Interviewer: The target is a polyketide cyclase from an unclassified Pseudonocardia.

Target sequence: MRTPTASATTTVAASPETVYHLVSDLPRMGEWSPENTGGRWVGTPTGPVVGARFAGTNRRGLRRWPTTTVVTDATPGRRFAFETRLGPVTAAEWIYEITPTGTGCEVTESWVDLRRAPVVAIGRVVTGVRDRAAFTRDMLTTTLEKLKATAERED

Starting minibinder: DEDEDDIDILEEIIQYALSGYMEARDRILENEDNPDEFFKYQDNFIEAVLEIMLKFLDKKKKKQ

The predicted pose of the binder on its target:
Amino acid sequence: MRTPTASATTTVAASPETVYHLVSDLPRMGEWSPENTGGRWVGTPTGPVVGARFAGTNRRGLRRWPTTTVVTDATPGRRFAFETRLGPVTAAEWIYEITPTGTGCEVTESWVDLRRAPVVAIGRVVTGVRDRAAFTRDMLTTTLEKLKATAERED
Amino acid sequence: DEDEDDIDILEEIIQYALSGYMEARDRILENEDNPDEFFKYQDNFIEAVLEIMLKFLDKKKKKQ
């Protein structure tokens, strides 16, 4: 198991199943992601199962860029994970872990930086983010707060 | 200043290429049941964009 480069945790007053359905519904990721605006599942399977591919669209200001996402873990109510790629190059792994509590669940969002030096340089030009790790650390809490609000509303 | 202008131009060209790519990608995904052909060429296009970007960045480092 890879050690996360950054992670954050929040408590959610909603069932683990509600949170799992949200984080695994990648077309809706734009509702809580700072950069992803959604996208489409590619080919078959057309849903959140291991090996499924998702073509993502991302935005930051006037910049837009594509990603390809491959689901690496799909354990209902417990864990959902995926890798993001820019073309043939893997950039990151994202992991959502959901732990039941007496009144809902605890949700941890983790980011694993998989970029090597050339990809880091490319990312700065493409996204305009000079320090991706710092940006991600700053945004994890905001993302989880938005996810929490949505999950508690829809539970 | 000239080096900064060159970086701005590169970013604009890359952004134009990526936007065109995403529009084509989305059209294909809307209209195809089996997009394996799309994925075959997706990596080639993005790889070419990345290679151009890396060559340009490397040239600017050598000028310093």

Designer: All structures and effects on binding here are computed, not measured, and may be mistaken.

Interviewer: What happens in the first round, with Ile14Met, Pro35Phe and Phe39Ser in the binder?

Designer: Predicted binding is essentially unchanged, so the starting design remains the running best. Position 14 makes no lasting contact either way, and Phe35 covers the target's Val42 and Gly43 as proline does. Ser39 trades packing against the target's Val42 and Thr68 for a hydrogen bond to its Arg53.

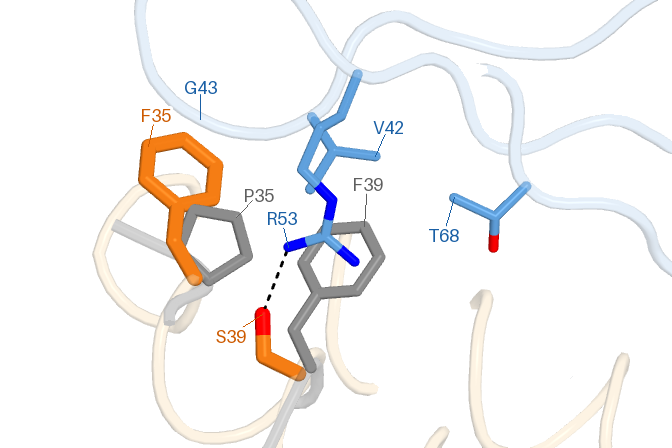
Pro35Phe and Phe39Ser near target Val42, Gly43, Arg53 and Thr68, with old side chains gray, new ones orange and target residues blue. Dashes in these pictures mark polar contacts in a single prediction; the text counts only contacts that most of the models share.

Interviewer: What about Tyr21Ala, Glu30Asn and Leu54Thr?

Designer: Predicted binding is reduced, and the complex cannot be modelled reliably. The original side chains lie against the target's Pro66, form a salt bridge with its Arg40, and cover its Pro118 and Ile122, respectively. Losing either bulk or charge could be responsible.

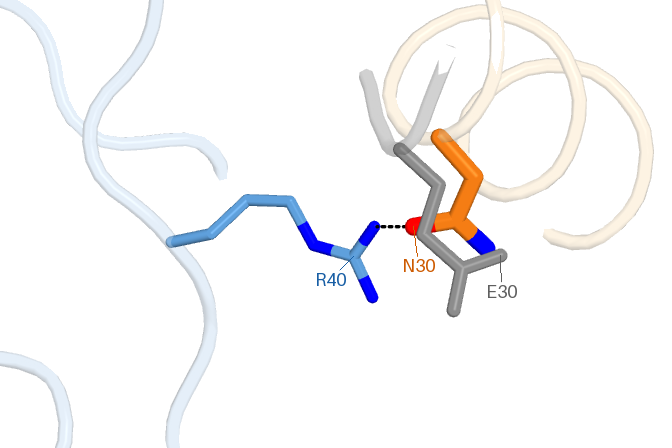
Glu30Asn beside target Arg40.

Interviewer: And Ile14Thr, Arg25Asn, Phe39Tyr and Asp43Glu?

Designer: This is expected to be a weaker binder, again with uncertain placement. The binder's Arg25 normally hydrogen-bonds to the target's Thr57 and Gly56 backbone. Asparagine may be too short for that, though the other replacements could matter as much.

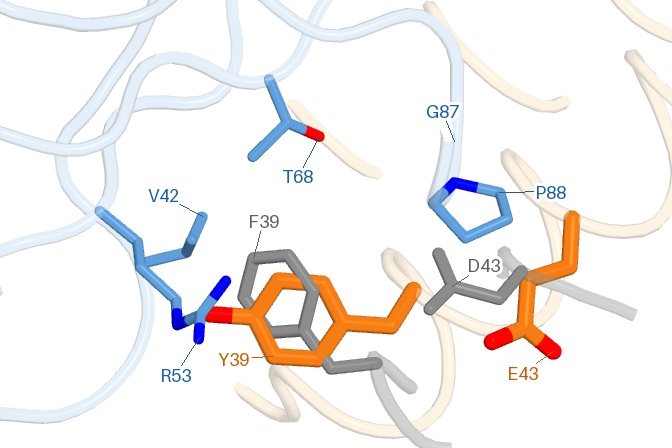
Phe39Tyr and Asp43Glu with target Val42, Arg53, Thr68, Gly87 and Pro88.

Interviewer: What does Met22Val do alone?

Designer: Predicted binding is greatly improved, making this the running best. In the first helix, valine keeps methionine's contacts with the target's Arg64, Trp65 and Pro66 and adds Thr57. The binder's Ser19 and Glu23 now engage target Arg64, and its Asp26 pairs with target Arg40, although its Glu11 and Gln15 lose contacts. The compact side chain probably lets the helix settle more snugly.

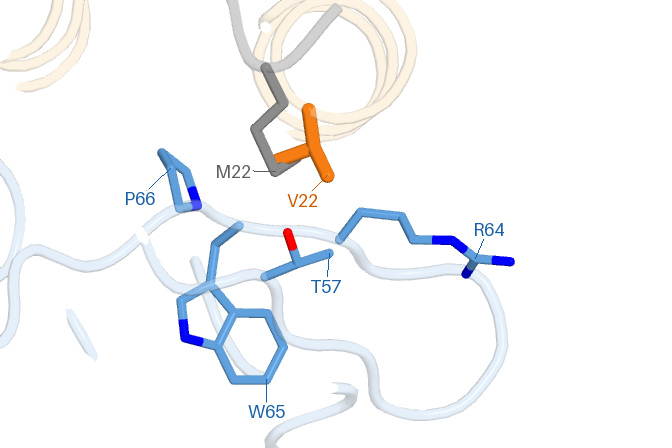
Met22Val with target Thr57, Arg64, Trp65 and Pro66.

Interviewer: On top of that, Ile7Tyr, Ser19Trp and Ile46Trp?

Designer: The result is expected to be a stronger binder and becomes the running best. Tyr7 reaches the target's Val125, which isoleucine does not. Trp19 rests on target Arg64 but gives up serine's hydrogen bond. In the second helix, Trp46 retains contact with the target's Pro66, Leu86 and Gly87, adds Trp65 and Val126, and hydrogen-bonds to the Pro66 backbone. A broad ring with a hydrogen-bond donor seems to suit that patch, though its contribution is not isolated.

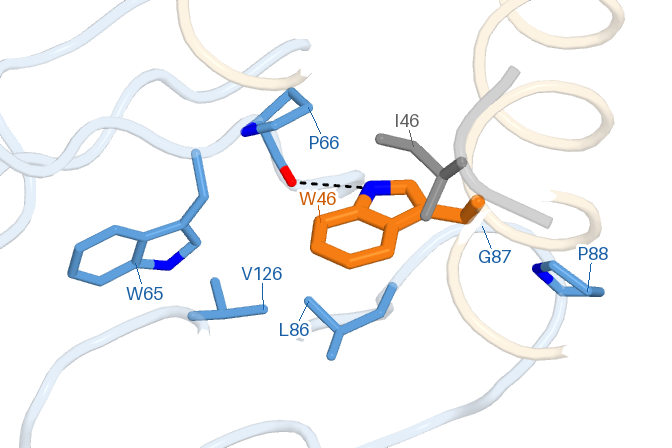
Ile46Trp among target Trp65, Pro66, Leu86, Gly87, Pro88 and Val126.

Interviewer: How does Phe38Tyr fare?

Designer: Predicted binding is sharply reduced. The ring still meets the target's Val42 and Ala55 but leaves its Arg40, and the backbone of binder loop residues 29, 30 and 32 loses its hydrogen bonds to that arginine. The added hydroxyl may disturb the loop's fit.

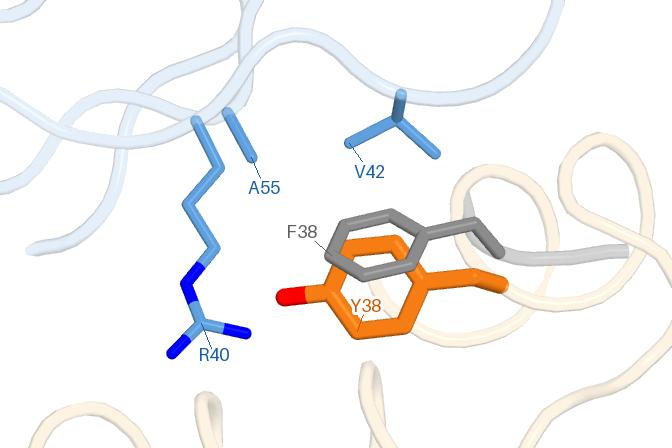
Phe38Tyr with target Arg40, Val42 and Ala55.

Interviewer: And Asp26Asn?

Designer: It is expected to bind more weakly. Aspartate only grazes the target's Thr57 and Arg64, and asparagine makes no stable contact, so direct contacts explain little. Negative charge may help near this arginine-rich surface. The binder's Asp33 also loses its backbone bond to target Gly43.

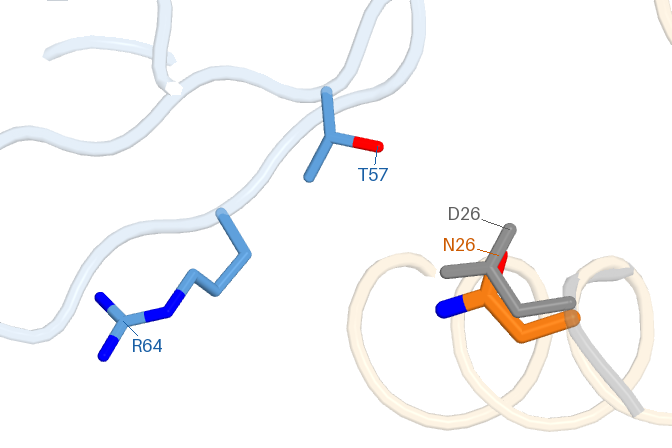
Asp26Asn near target Thr57 and Arg64.

Interviewer: What comes of Asp43Tyr?

Designer: A much weaker binder is expected, with no dependable position on the target. Aspartate sits against the target's Gly87 and Pro88 loop. There may be too little room for a ring, or the lost charge may matter.

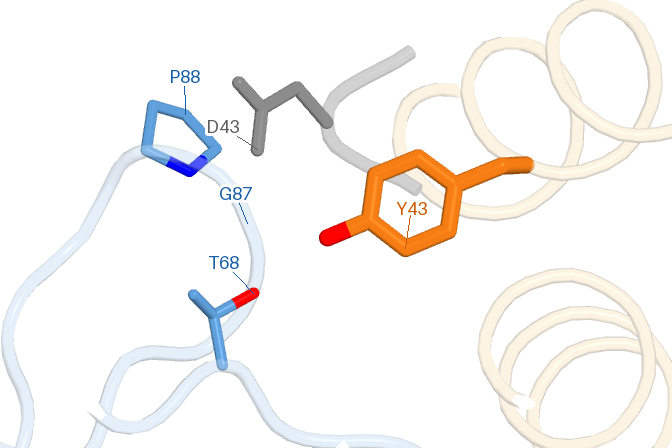
Asp43Tyr, with the variant overlaid on the earlier design's pose, near target Thr68, Gly87 and Pro88.

Interviewer: Next come Phe39Arg, Trp46Ser and Leu57Ile.

Designer: Predicted binding is heavily reduced, and the arrangement is unresolved. Serine cannot cover the broad patch under the binder's Trp46, and Arg39 would bring positive charge near the target's Arg53. Either is a plausible cause, while the binder's Leu57 has little contact to lose.

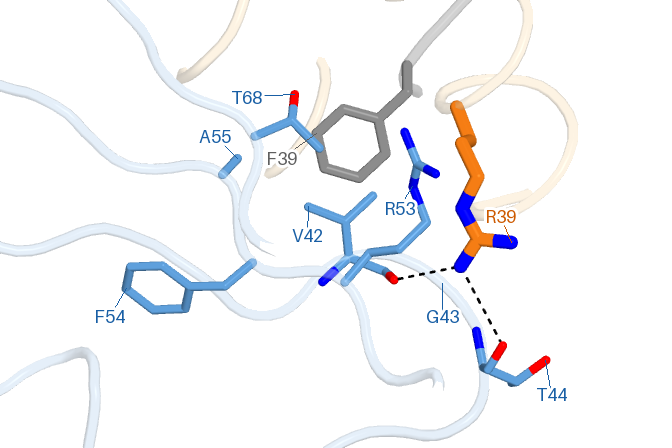
Phe39Arg with target Val42, Gly43, Thr44, Arg53, Phe54, Ala55 and Thr68.

Interviewer: What about Gln15Lys, Pro35Gly, Asp43Glu and Glu47Lys?

Designer: This is expected to be a far weaker binder, without a trustworthy bound structure. The lysines replace a glutamine bonded to the target's Val125 backbone and a glutamate touching its Pro88. Added positive charge may be unwelcome, and glycine could loosen the start of the second helix, but the effects cannot be separated.

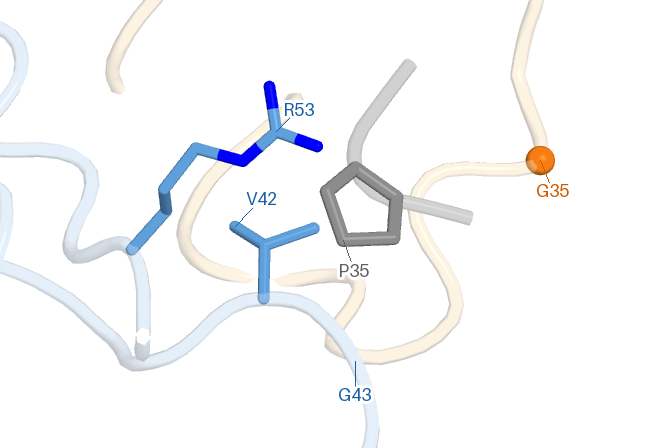
Pro35Gly, with the variant overlaid on the earlier design's pose, near target Val42, Gly43 and Arg53.

Interviewer: And Ile14Val, Leu18Thr, Pro35Ala and Leu50Phe?

Designer: Predicted binding is improved, and all four enter the running best. Val14 meets the target's Val125 and Val126, where isoleucine has no lasting contact. Thr18 gives up target Val126, keeps Trp65 and hydrogen-bonds to the Arg64 backbone. Phe50 extends from target Ile122 to Leu86 and Val89, while Ala35 retains only target Val42. Smaller residues on the first helix and a larger one on the second may fit better together.

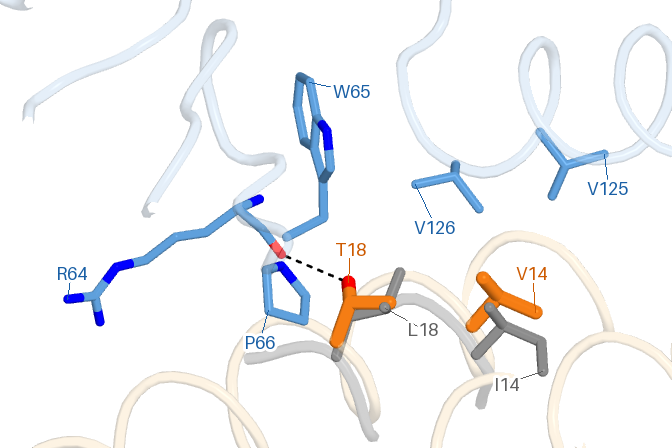
Leu18Thr and Ile14Val with target Arg64, Trp65, Pro66, Val125 and Val126.

Interviewer: How about Glu30Arg, Asp33Asn, Asp36Pro and Asp43Glu?

Designer: Here predicted binding is greatly reduced. Binder position 30 loses its backbone bond to the target's Arg40. Position 33 loses its salt bridge to that arginine and its backbone bond to target Gly43, and position 36 loses its salt bridge to target Arg53. Glu43 keeps target Gly87 but not Pro88. Removing acids that face arginines is a likely cause.

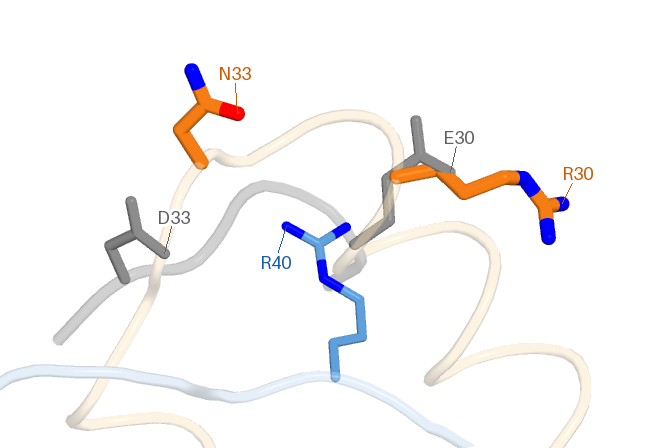
Asp33Asn and Glu30Arg beside target Arg40, with the old binder overlaid on the new pose.

Interviewer: What follows from Gln15Lys, Asp36Glu and Gln42Leu?

Designer: The expectation is a much weaker binder. Lys15 still touches the target's Arg63, but now with a like charge. Glu36 misses the salt bridge to target Arg53 despite remaining acidic, so length may matter. The binder's Gln42 lies against target Pro66 and hydrogen-bonds to Thr68 and the Thr67 backbone. Leucine cannot make those bonds and loses contact.

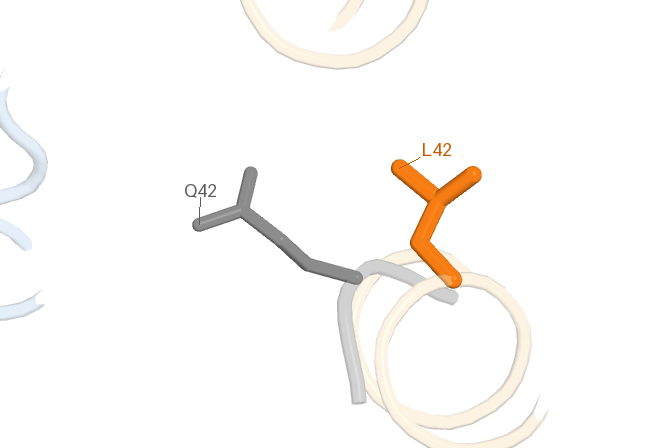
Gln42Leu, with the old binder overlaid on the new pose and no target residue close enough to draw.

Interviewer: And Trp19Ser, Met53Ile and Leu57Phe?

Designer: A stronger binder is expected, and it becomes the running best. Ser19 gives up packing on the target's Leu62 and Arg64 but regains its side-chain bond to the Arg64 backbone, suggesting tryptophan is dispensable here. Ile53 covers target Ile122 and Val125 as methionine does. Phe57 rests against target Ala121 and Val125, where leucine only brushes Ala121, plausibly burying more of that nonpolar helix.

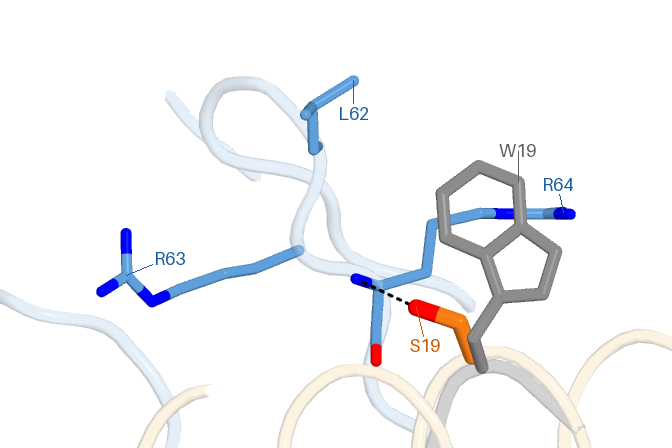
Trp19Ser with target Leu62, Arg63 and Arg64.

Interviewer: What about Tyr7Asn, Phe45Asn, Ile53Lys and Leu54Glu?

Designer: Predicted binding is reduced by a wide margin. Asn7 loses the target's Val125, Asn45 its Pro66, and Glu54 its Pro118 and Ile122. Lys53 keeps target Ile122 but not Val125. Polar side chains probably cover these greasy surfaces poorly.

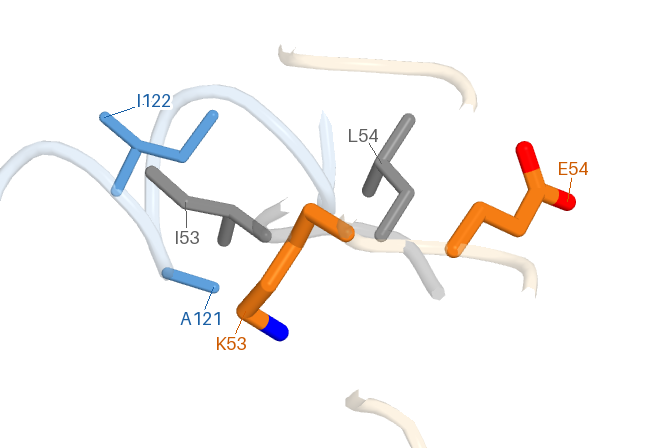
Ile53Lys and Leu54Glu near target Ala121 and Ile122, with the old binder overlaid on the new pose.

Interviewer: And Gln15Ile, Asp33Asn and Trp46Ser?

Designer: That combination is expected to bind far more weakly. Ile15 keeps the target's Arg63 but loses its Leu62, and Asn33 lets go of target Arg40 and Gly43. Ser46 swaps tryptophan's extensive packing for a hydrogen bond to the target's Leu86 backbone. Both Asp33Asn and Trp46Ser also appear in earlier rounds with weaker predicted binding, though never alone.

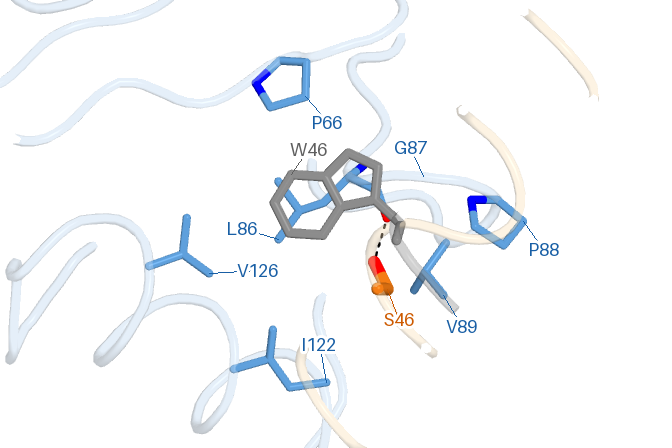
Trp46Ser with target Pro66, Leu86, Gly87, Pro88, Val89, Ile122 and Val126.

Interviewer: Which design is best overall?

Designer: The one from round fourteen, which is expected to be a much stronger binder than the start and has a confidently modelled interface. It carries Ile7Tyr, Ile14Val, Leu18Thr, Met22Val, Pro35Ala, Ile46Trp, Leu50Phe, Met53Ile and Leu57Phe.

Final sequence: DEDEDDYDILEEIVQYATSGYVEARDRILENEDNADEFFKYQDNFWEAVFEIILKFFDKKKKKQ

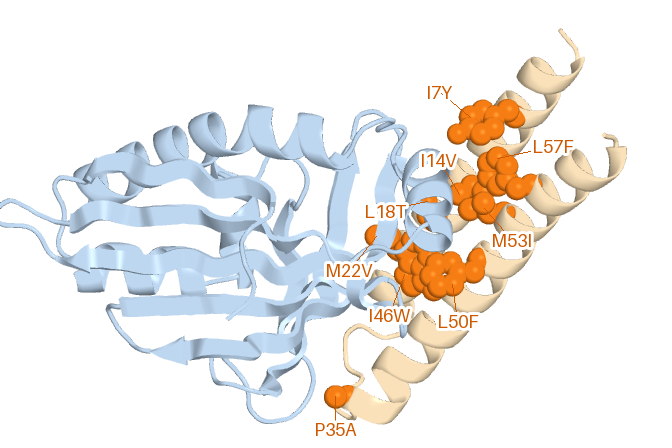
The whole final complex, with the target pale blue, the binder pale orange and side chains that differ from the start as orange spheres.

Interviewer: So what does this target want from a binder?

Designer: The predictions favor compact binder residues along the target's Arg64 to Pro66 stretch: valine at 22, the clearest single gain, and hydrogen-bonding Thr18 and Ser19. They favor tryptophan at binder position 46, between the target's Pro66 and Leu86, and nonpolar cover for the target's Pro118 to Val126 helix from the binder's Tyr7, Val14, Phe50, Ile53, Leu54 and Phe57.

Around these, they favor keeping the binder's Phe38 against target Val42 and Ala55, its Arg25 and Gln42 as hydrogen-bond partners, and its Asp26, Asp33 and Asp36 near the target's arginines. Tyrosine at binder position 38 or 43 and asparagine at 26 each reduce predicted binding alone. On less direct evidence, from combined replacements, the predictions also argue against adding positive charge, shrinking the binder's Trp46 or making its nonpolar face polar.